Client: How can a small helical binder cover a site where oily side chains are interspersed with polar groups that need hydrogen-bond partners? My target is a DNA-binding MarR family transcriptional regulator from Desulfovibrionaceae.

Target: MPAQYQIDRFRHFNRFYTNYLGLLGNSLYGSEVNLSEARVLFELDGRPGSPARDLAARLGLDKGYLSRMLKRFARHGWLEETPSPDDARVKELRLSHAGTLFMAGLHRAAAGQAEEALAHLAPRDRTRLLDAMATIESVLAR

Starting 63-residue minibinder: MSAEEVLELFIKALKAFSGTLNFWAKVGLLSPEEHERGQKINNRHIKKIEELLEKAKKKRRRQ

Computed backbone of the complex, before any changes:
């Protein structure tokens, strides 16, 4: 059985390499969210309180596109905004309870995919694959 | 670790990523067009690394 940290490393590589290949699109297909929207929700879940400009910068997303995406999340009831203590014009973003529940489903699905992919490998091969993924990240990162 | 071993592991990592693209398409996070584009780009990278690996193997055999 793959350990949780191995699942997390696999998923970390997937996020890194998706960004490197420029695969974050803006079309909606077959799900309530597309891959870019799923990634934004993931970032909000992991870093609550981020302003929109920090989120756009971290993900390399167009600010107008992110703005439309955040309006969709708000209409779904997934988003909470609070004024920043430092500047009331800046809104700090976090997932609502409903947004957190939606993300728990996506987390389970993605973790299951990673676990399934790793479980087919002997423990030594899991380690070798994950080390290769980390090496790729190191070489390609700026 | 040898250059050939590093290249072989690189190929394995990118083939695993192909499976991730399939998963995202299966659960509706990628459109068919996005899925095809992603697989095409990833396969191009795999082929490039496979060519480097073959060149490295040929060079070693001639020594």
């Amino acid at each position: 059985m793959p350990a949780q940290y191995q699942i997390d490393r696999f998923r970390h590589f997937n996020r890194f390499y998706t960004n490197y290949l420029g695969l974050l699109g803006n079309s909606l297909y077959g799900s309530e969210v597309n891959l870019s929207e799923a990634r934004v929700l993931f970032e909000l879940d992991g870093r609550p309180g981020s302003p929109a400009r920090d989120l756009a910068a971290r993900l390399g997303l167009d600010k107008g596109y992110l703005s439309r995406m955040l309006k969709r999340f708000a209409r779904h009831g997934w988003l909470e905004e609070t004024p920043s203590p430092d500047d009331a014009r800046v809104k700090e973003l976090r997932l609502s309870h409903a947004g957190t529940l939606f993300m728990a489903g996506l987390h389970r699905a993605a973790a299951g995919q990673a676990e399934e992919a790793l479980a087919h490998l002997a423990p030594r091969d899991r380690t070798r694959l994950l080390d290769a993924m980390a090496t790729i990240e190191s070489v390609l990162a700026r | 670790m040898s250059a050939e071993e590093v290249l072989e592991l690189f190929i394995k990592a990118l083939k695993a990523f192909s499976g991730t693209l399939n998963f995202w398409a299966k659960v509706g996070l990628l459109s068919p067009e996005e899925h095809e584009r992603g697989q095409k780009i990833n396969n191009r990278h795999i082929k490039k690394i496979e060519e480097l690996l073959e060149k490295a193997k040929k060079k070693r055999r001639r020594q």

Consultant: It has to match both shape and polarity. All the structures and binding effects we discuss are computed, not measured. Each candidate carries binder substitutions and is compared with the parent sequence, the best design so far.

Client: Leu9 lies against target Arg128, and Phe10 against target Ile136. Tighter or looser binding after L9A/F10E?

Consultant: Looser, by prediction, with no reliable placement on the target. A charge beside oily Ile136 may be costly, but the two effects aren't separated.

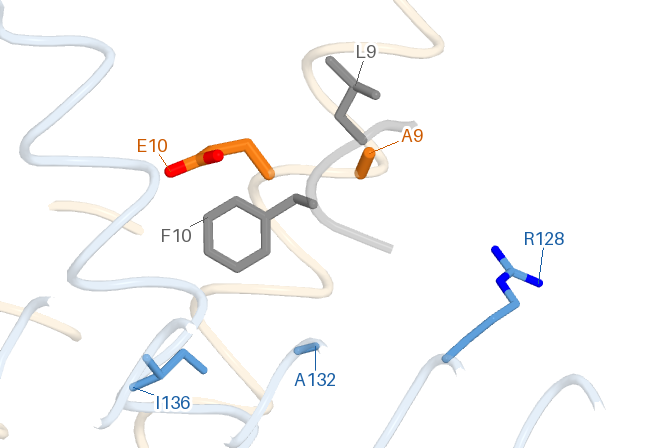
L9A/F10E near target Arg128, Ala132 and Ile136, with old side chains gray, new ones orange and target residues blue. Throughout, dashed lines are the polar contacts of just the one model drawn; the text goes by what most predictions agree on, which may be fewer bonds.

Client: Trp24 touches target Asn14, Thr18 and Leu35, while Pro32 meets target Tyr29. W24F/P32H would impair recognition. True?

Consultant: True, predicted recognition is impaired, and the binding mode is uncertain. Either the smaller ring or the loss of a rigid proline early in the second helix could matter.

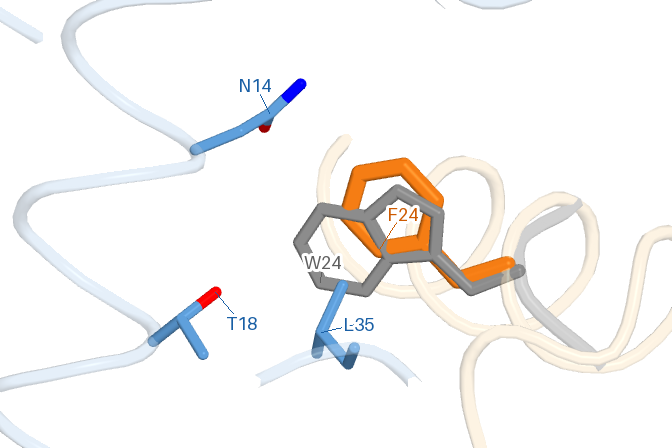
W24F overlaid on the parent pose, near target Asn14, Thr18 and Leu35.

Client: W24I/G28W changes that tryptophan and a loop glycine that grazes the target around Tyr29 and Val33. Does it hold on as well?

Consultant: No, it is predicted to hold less well, with no dependable arrangement. The loop may lack room for tryptophan, or isoleucine may poorly replace a flat ring.

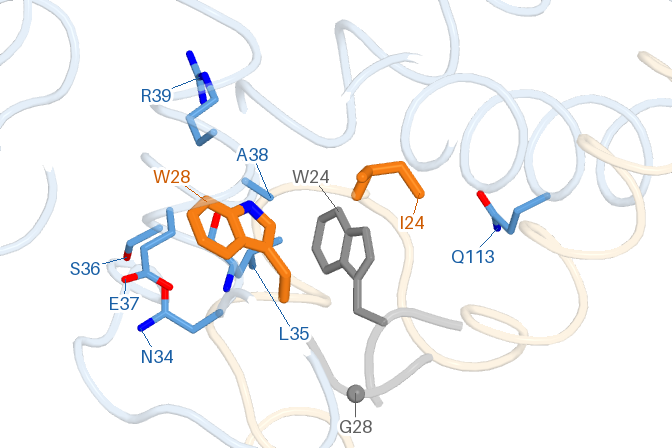
W24I/G28W overlaid on the parent pose, near target Asn34, Leu35 and Ala38.

Client: Loop residue Leu29 rests on target Val33, Asn34 and Leu35, with a backbone-to-backbone hydrogen bond to Leu35. Tighter or looser after W24Y/L29E?

Consultant: Modelled binding is looser and its geometry unresolved. Glutamate plausibly suits that largely nonpolar patch poorly, though this pair alone can't show it.

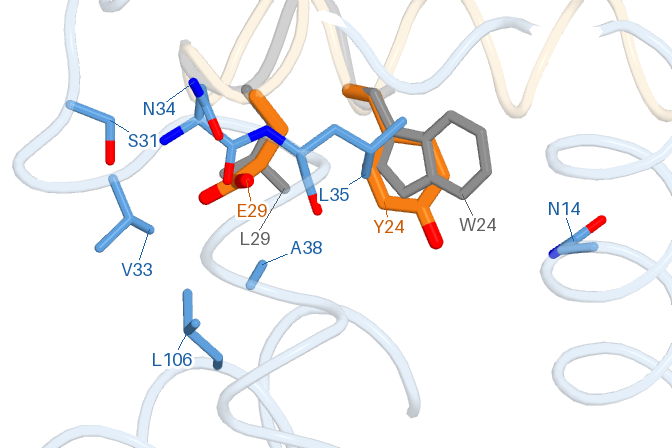
W24Y/L29E overlaid on the parent pose, near target Asn14, Val33 and Leu35.

Client: L9E/E34T replaces the leucine on target Arg128 and a glutamate that hydrogen-bonds to target Ser27. Would recognition suffer?

Consultant: It is expected to, and no clear complex emerges. Threonine may be too short to reach the serine, but either substitution could be responsible.

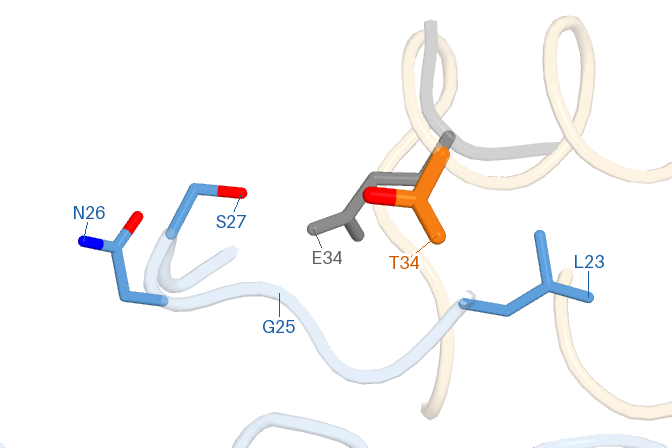
E34T overlaid on the parent pose, near target Asn26 and Ser27.

Client: Asn42, in the second helix, only brushes target Tyr17. Does N42I hold on as well as before?

Consultant: No, its predicted hold is weaker and its placement uncertain. Such a marginal original contact doesn't explain the loss.

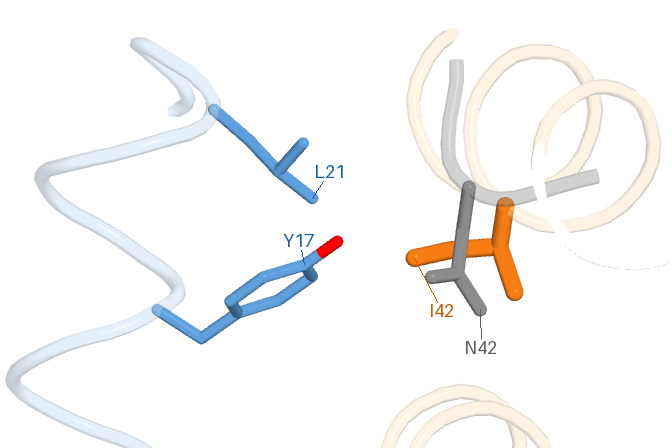
N42I beside target Tyr17 and Leu21.

Client: Gly38 grazes target Leu23, Ile41 leans on target Leu21, and Leu9 still meets target Arg128. Tighter or looser after L9A/G38A/I41K?

Consultant: Tighter, by prediction, so this becomes the parent sequence. Ala38 settles against target Leu23, Lys41 hydrogen-bonds to the backbone of target Leu21, and Ala9 just reaches target Ala132. The added methyl and polar bond may both help, but neither is isolated.

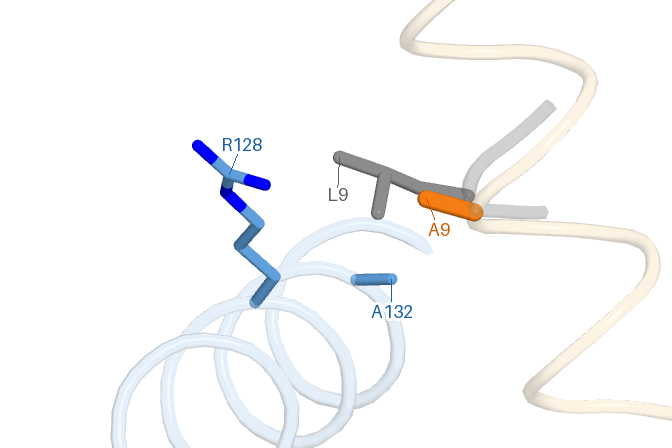
L9A beside target Arg128 and Ala132.

Client: Ala9 skims target Ala132, Ala13 skims target Phe13, Leu129, Met133 and Ile136, and His45 hydrogen-bonds to target Tyr17. A9M/A13M/H45F would impair recognition. True?

Consultant: True, the predicted loss is large, leaving no trustworthy pose. Methionines may crowd the first helix's contact face, and phenylalanine cannot make histidine's hydrogen bond.

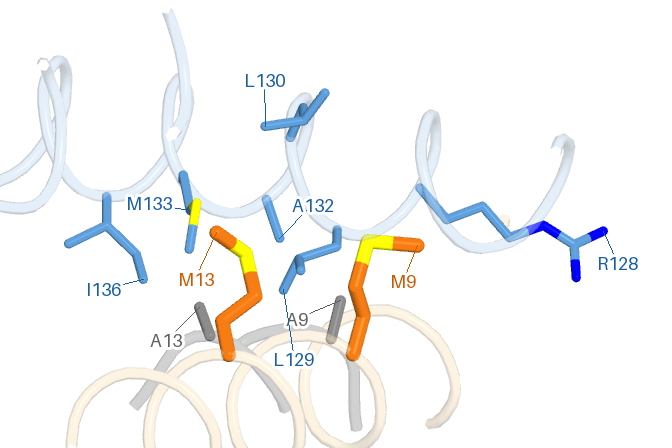
A9M/A13M overlaid on the parent pose, near target Leu129, Ala132 and Met133.

Client: Trp24 now contacts target Asn14 and Leu35. Does W24Y alone hold on as well?

Consultant: Yes, even better in the predictions, and it is carried forward. Tyr24 meets target Thr18 and Leu35, and binder Phe17 also gains Thr18. A slimmer ring with a hydroxyl may suit this partly polar spot. That casts suspicion on L29E earlier, although the parent sequence differs.

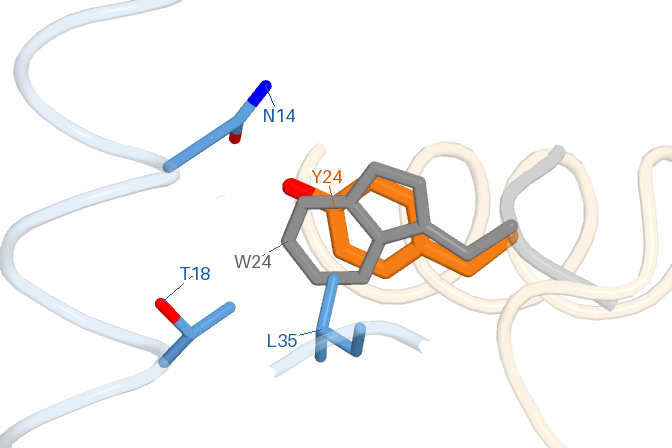
W24Y among target Asn14, Thr18 and Leu35.

Client: Lys12 scarcely reaches target Leu129, while Phe23 covers target Ala109, Ala110 and Gln113. Tighter or looser after K12R/F23Y?

Consultant: Much looser, as modelled, with no settled orientation. A hydroxyl may fit badly against those alanines, though the arginine could contribute.

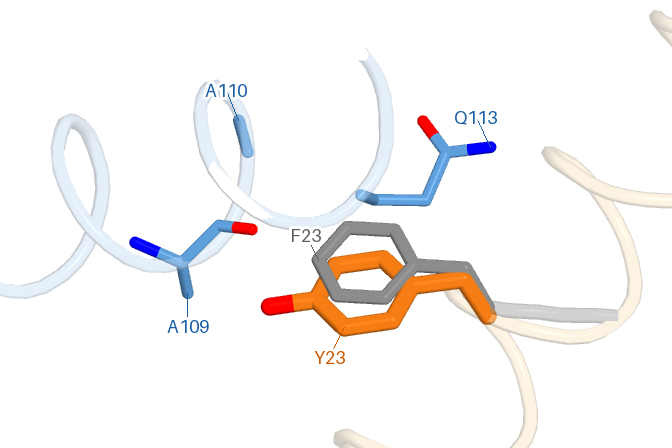
F23Y overlaid on the parent pose, near target Ala109, Ala110 and Gln113.

Client: Gly19 brushes target Gln113, Tyr24 meets target Thr18 and Leu35, and Pro32 meets target Tyr29. Would G19L/Y24I/P32I impair recognition?

Consultant: Yes, severely in the predictions, which give no reliable complex. Added bulk at 19 and the lost ring at 24 are both plausible causes.

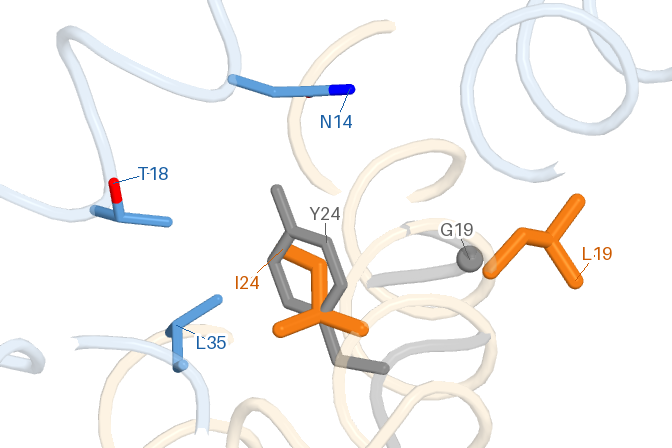
G19L/Y24I overlaid on the parent pose, near target Asn14, Thr18 and Leu35.

Client: A9Y/F23L/E34V replaces the alanine near target Ala132, the ring over target Ala109 and the hydrogen-bond partner of target Ser27. Does it hold on as well?

Consultant: No, its computed hold is far weaker and its position unclear. Crowding, reduced aromatic coverage and a missing hydrogen bond could each contribute.

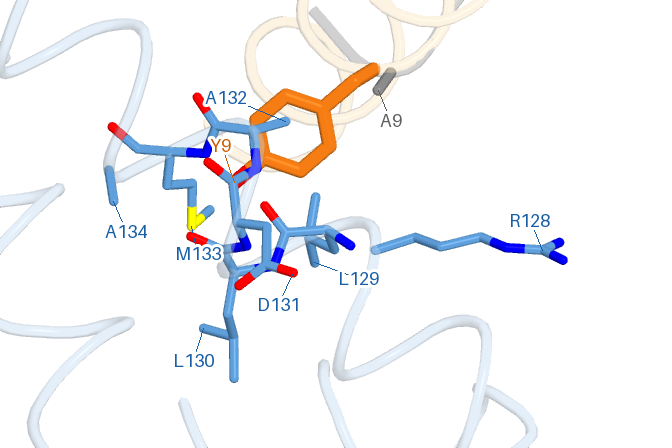
A9Y overlaid on the parent pose, near target Arg128, Leu129 and Ala132.

Client: Val27, ending the first helix, has no consistent target contact. Tighter or looser after V27K?

Consultant: Predicted binding is tighter, and V27K joins the parent sequence. Lysine reaches target Ala109, probably thanks to its length. That apparently outweighs binder Phe17 and Tyr24 both losing target Thr18, and Phe17 losing target Leu23.

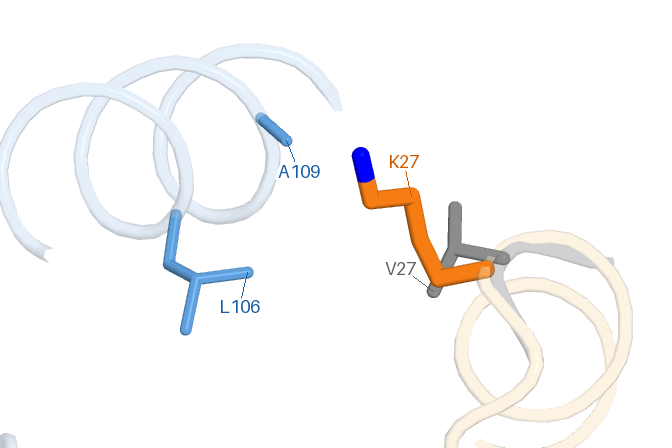
V27K near target Leu106 and Ala109.

Client: Asn42 now grazes target Tyr17 and Leu21. N42R would impair recognition. True?

Consultant: True, predicted recognition falls sharply. Arg42 finds no lasting partner, while binder Phe10, Ala16 and Phe17 lose target Thr135, Phe10 and Phe13, respectively. This suggests that the first helix shifts on the target.

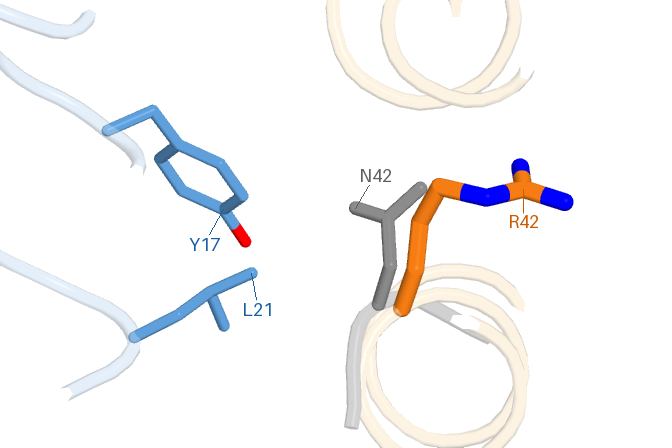
N42R near target Tyr17 and Leu21.

Client: Does L29K, replacing the leucine on target Val33, Asn34 and Leu35, hold on as well?

Consultant: No, it is expected to hold far less well, and no convincing pose appears. With both charges faring poorly here, the patch probably needs a hydrophobic side chain, which may also steady the backbone hydrogen bond.

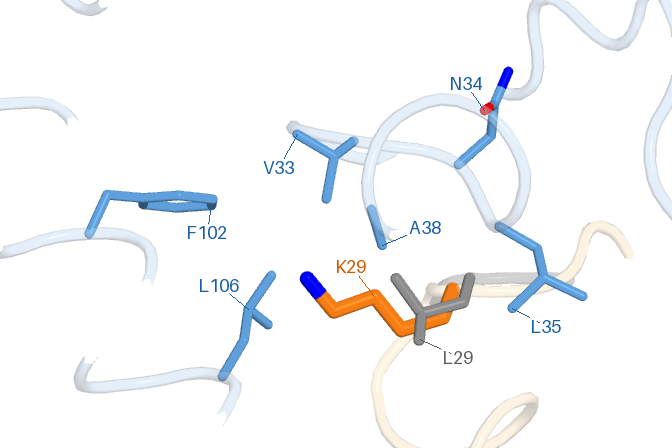
L29K overlaid on the parent pose, near target Val33, Asn34 and Leu35.

Client: Leu14 sits against target Tyr17. Tighter or looser after L14V?

Consultant: Looser, by prediction. Valine keeps that contact, but others rearrange: binder Phe17 regains target Leu23, for instance, while binder Phe10 loses target Thr135. A shorter, beta-branched residue may support the helix less well.

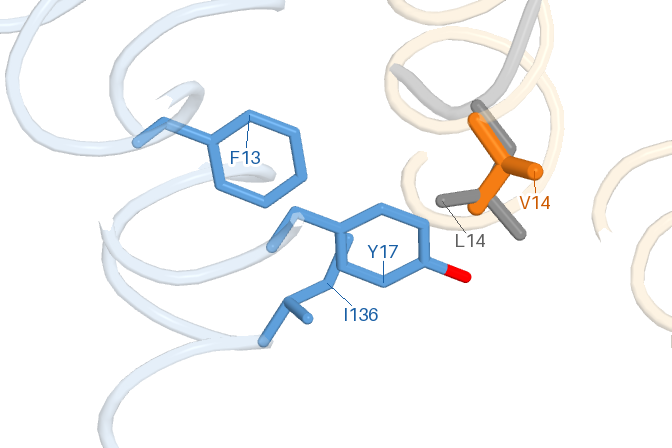
L14V near target Phe13, Tyr17 and Ile136.

Client: Phe17 nestles among target Phe13, Asn14, Tyr17 and Leu21. Ser31 meets target Tyr29, and Lys41 bonds to target Leu21's backbone. Would F17D/S31W/K41L impair recognition?

Consultant: Greatly, the predictions say, with no credible placement. Burying aspartate among mostly hydrophobic residues is a likely cost, but leucine also forfeits lysine's hydrogen bond.

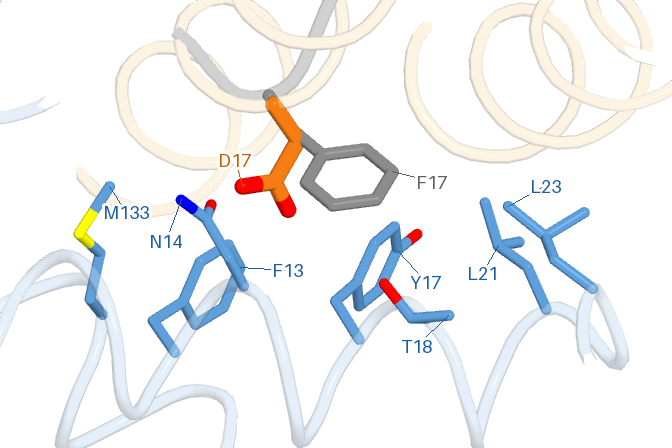
F17D overlaid on the parent pose, near target Phe13, Asn14, Tyr17 and Leu21.

Client: Phe10 contacts target Thr135 and Ile136, binder Leu21 brushes target Leu23, and Asn42 skims target Tyr17 and Leu21. Does F10P/L21V/N42Y hold on as well?

Consultant: No, modelled binding is far weaker and poorly defined. Proline may disrupt the first helix, although its effect isn't isolated.

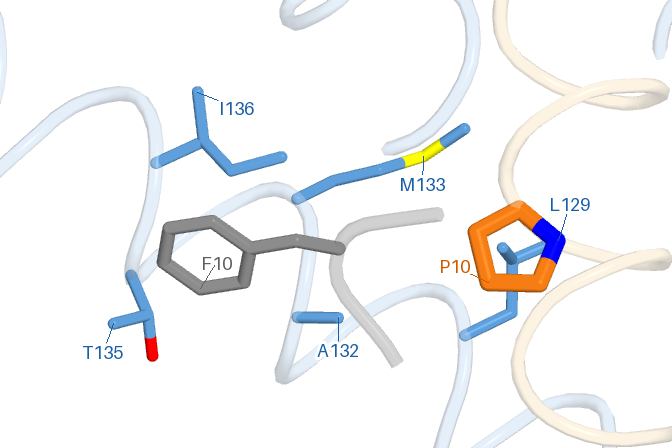
F10P overlaid on the parent pose, near target Ala132, Thr135 and Ile136.

Client: From those same Phe10 and Asn42 contacts, tighter or looser after F10Q/N42R?

Consultant: Tighter, by prediction, and both are kept. Gln10 retains target Thr135 and Ile136, Arg42 now lies against target Tyr17, and binder Leu14 gains target Ile136. Since N42R alone fares much worse, glutamine may let the binder settle where arginine becomes useful. F10Q alone is untested.

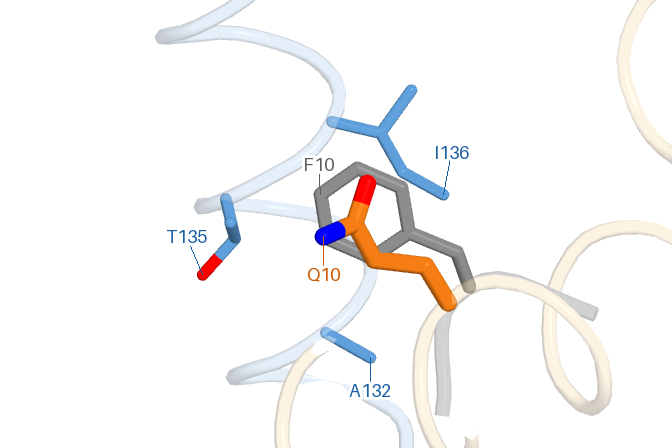
F10Q near target Ala132, Thr135 and Ile136.

Client: Which design is best overall?

Consultant: The one carrying L9A/F10Q/W24Y/V27K/G38A/I41K/N42R. It is predicted to bind far better than the start, with a confidently modelled interface.

Its sequence: MSAEEVLEAQIKALKAFSGTLNFYAKKGLLSPEEHERAQKKRNRHIKKIEELLEKAKKKRRRQ

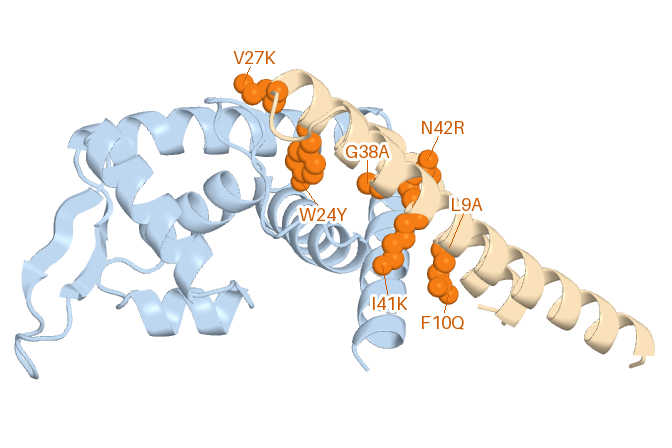
The whole final complex, with the target pale blue, the binder pale orange and side chains that differ from the start as orange spheres.

Client: So what does this target want from a binder?

Consultant: The predictions favor a hydrophobic core of contacts: Phe17 among target Phe13, Tyr17 and Leu21, Leu14 between target Tyr17 and Ile136, and Phe23 over target Ala109 and Ala110. Tyr24 is preferred to tryptophan beside target Thr18 and Leu35, and Leu29 anchors the loop.

Around these, they favor hydrogen bonds from Thr20, Glu34 and His45 to target Gln113, Ser27 and Tyr17, respectively, and from Lys41 to the target backbone, now at Tyr20. Small Ala38 fits against target Leu23, and Gln10 and Arg42 work as a pair. Lys27 is favored too, though its contact doesn't persist in the final model.

They disfavor charge at binder position 29, valine at 14, and isoleucine or arginine alone at 42. More tentatively, since these come with other substitutions, they argue against charge at 17, bulk at 9, 13, 19 or 28, replacing Phe23, and proline within the first helix.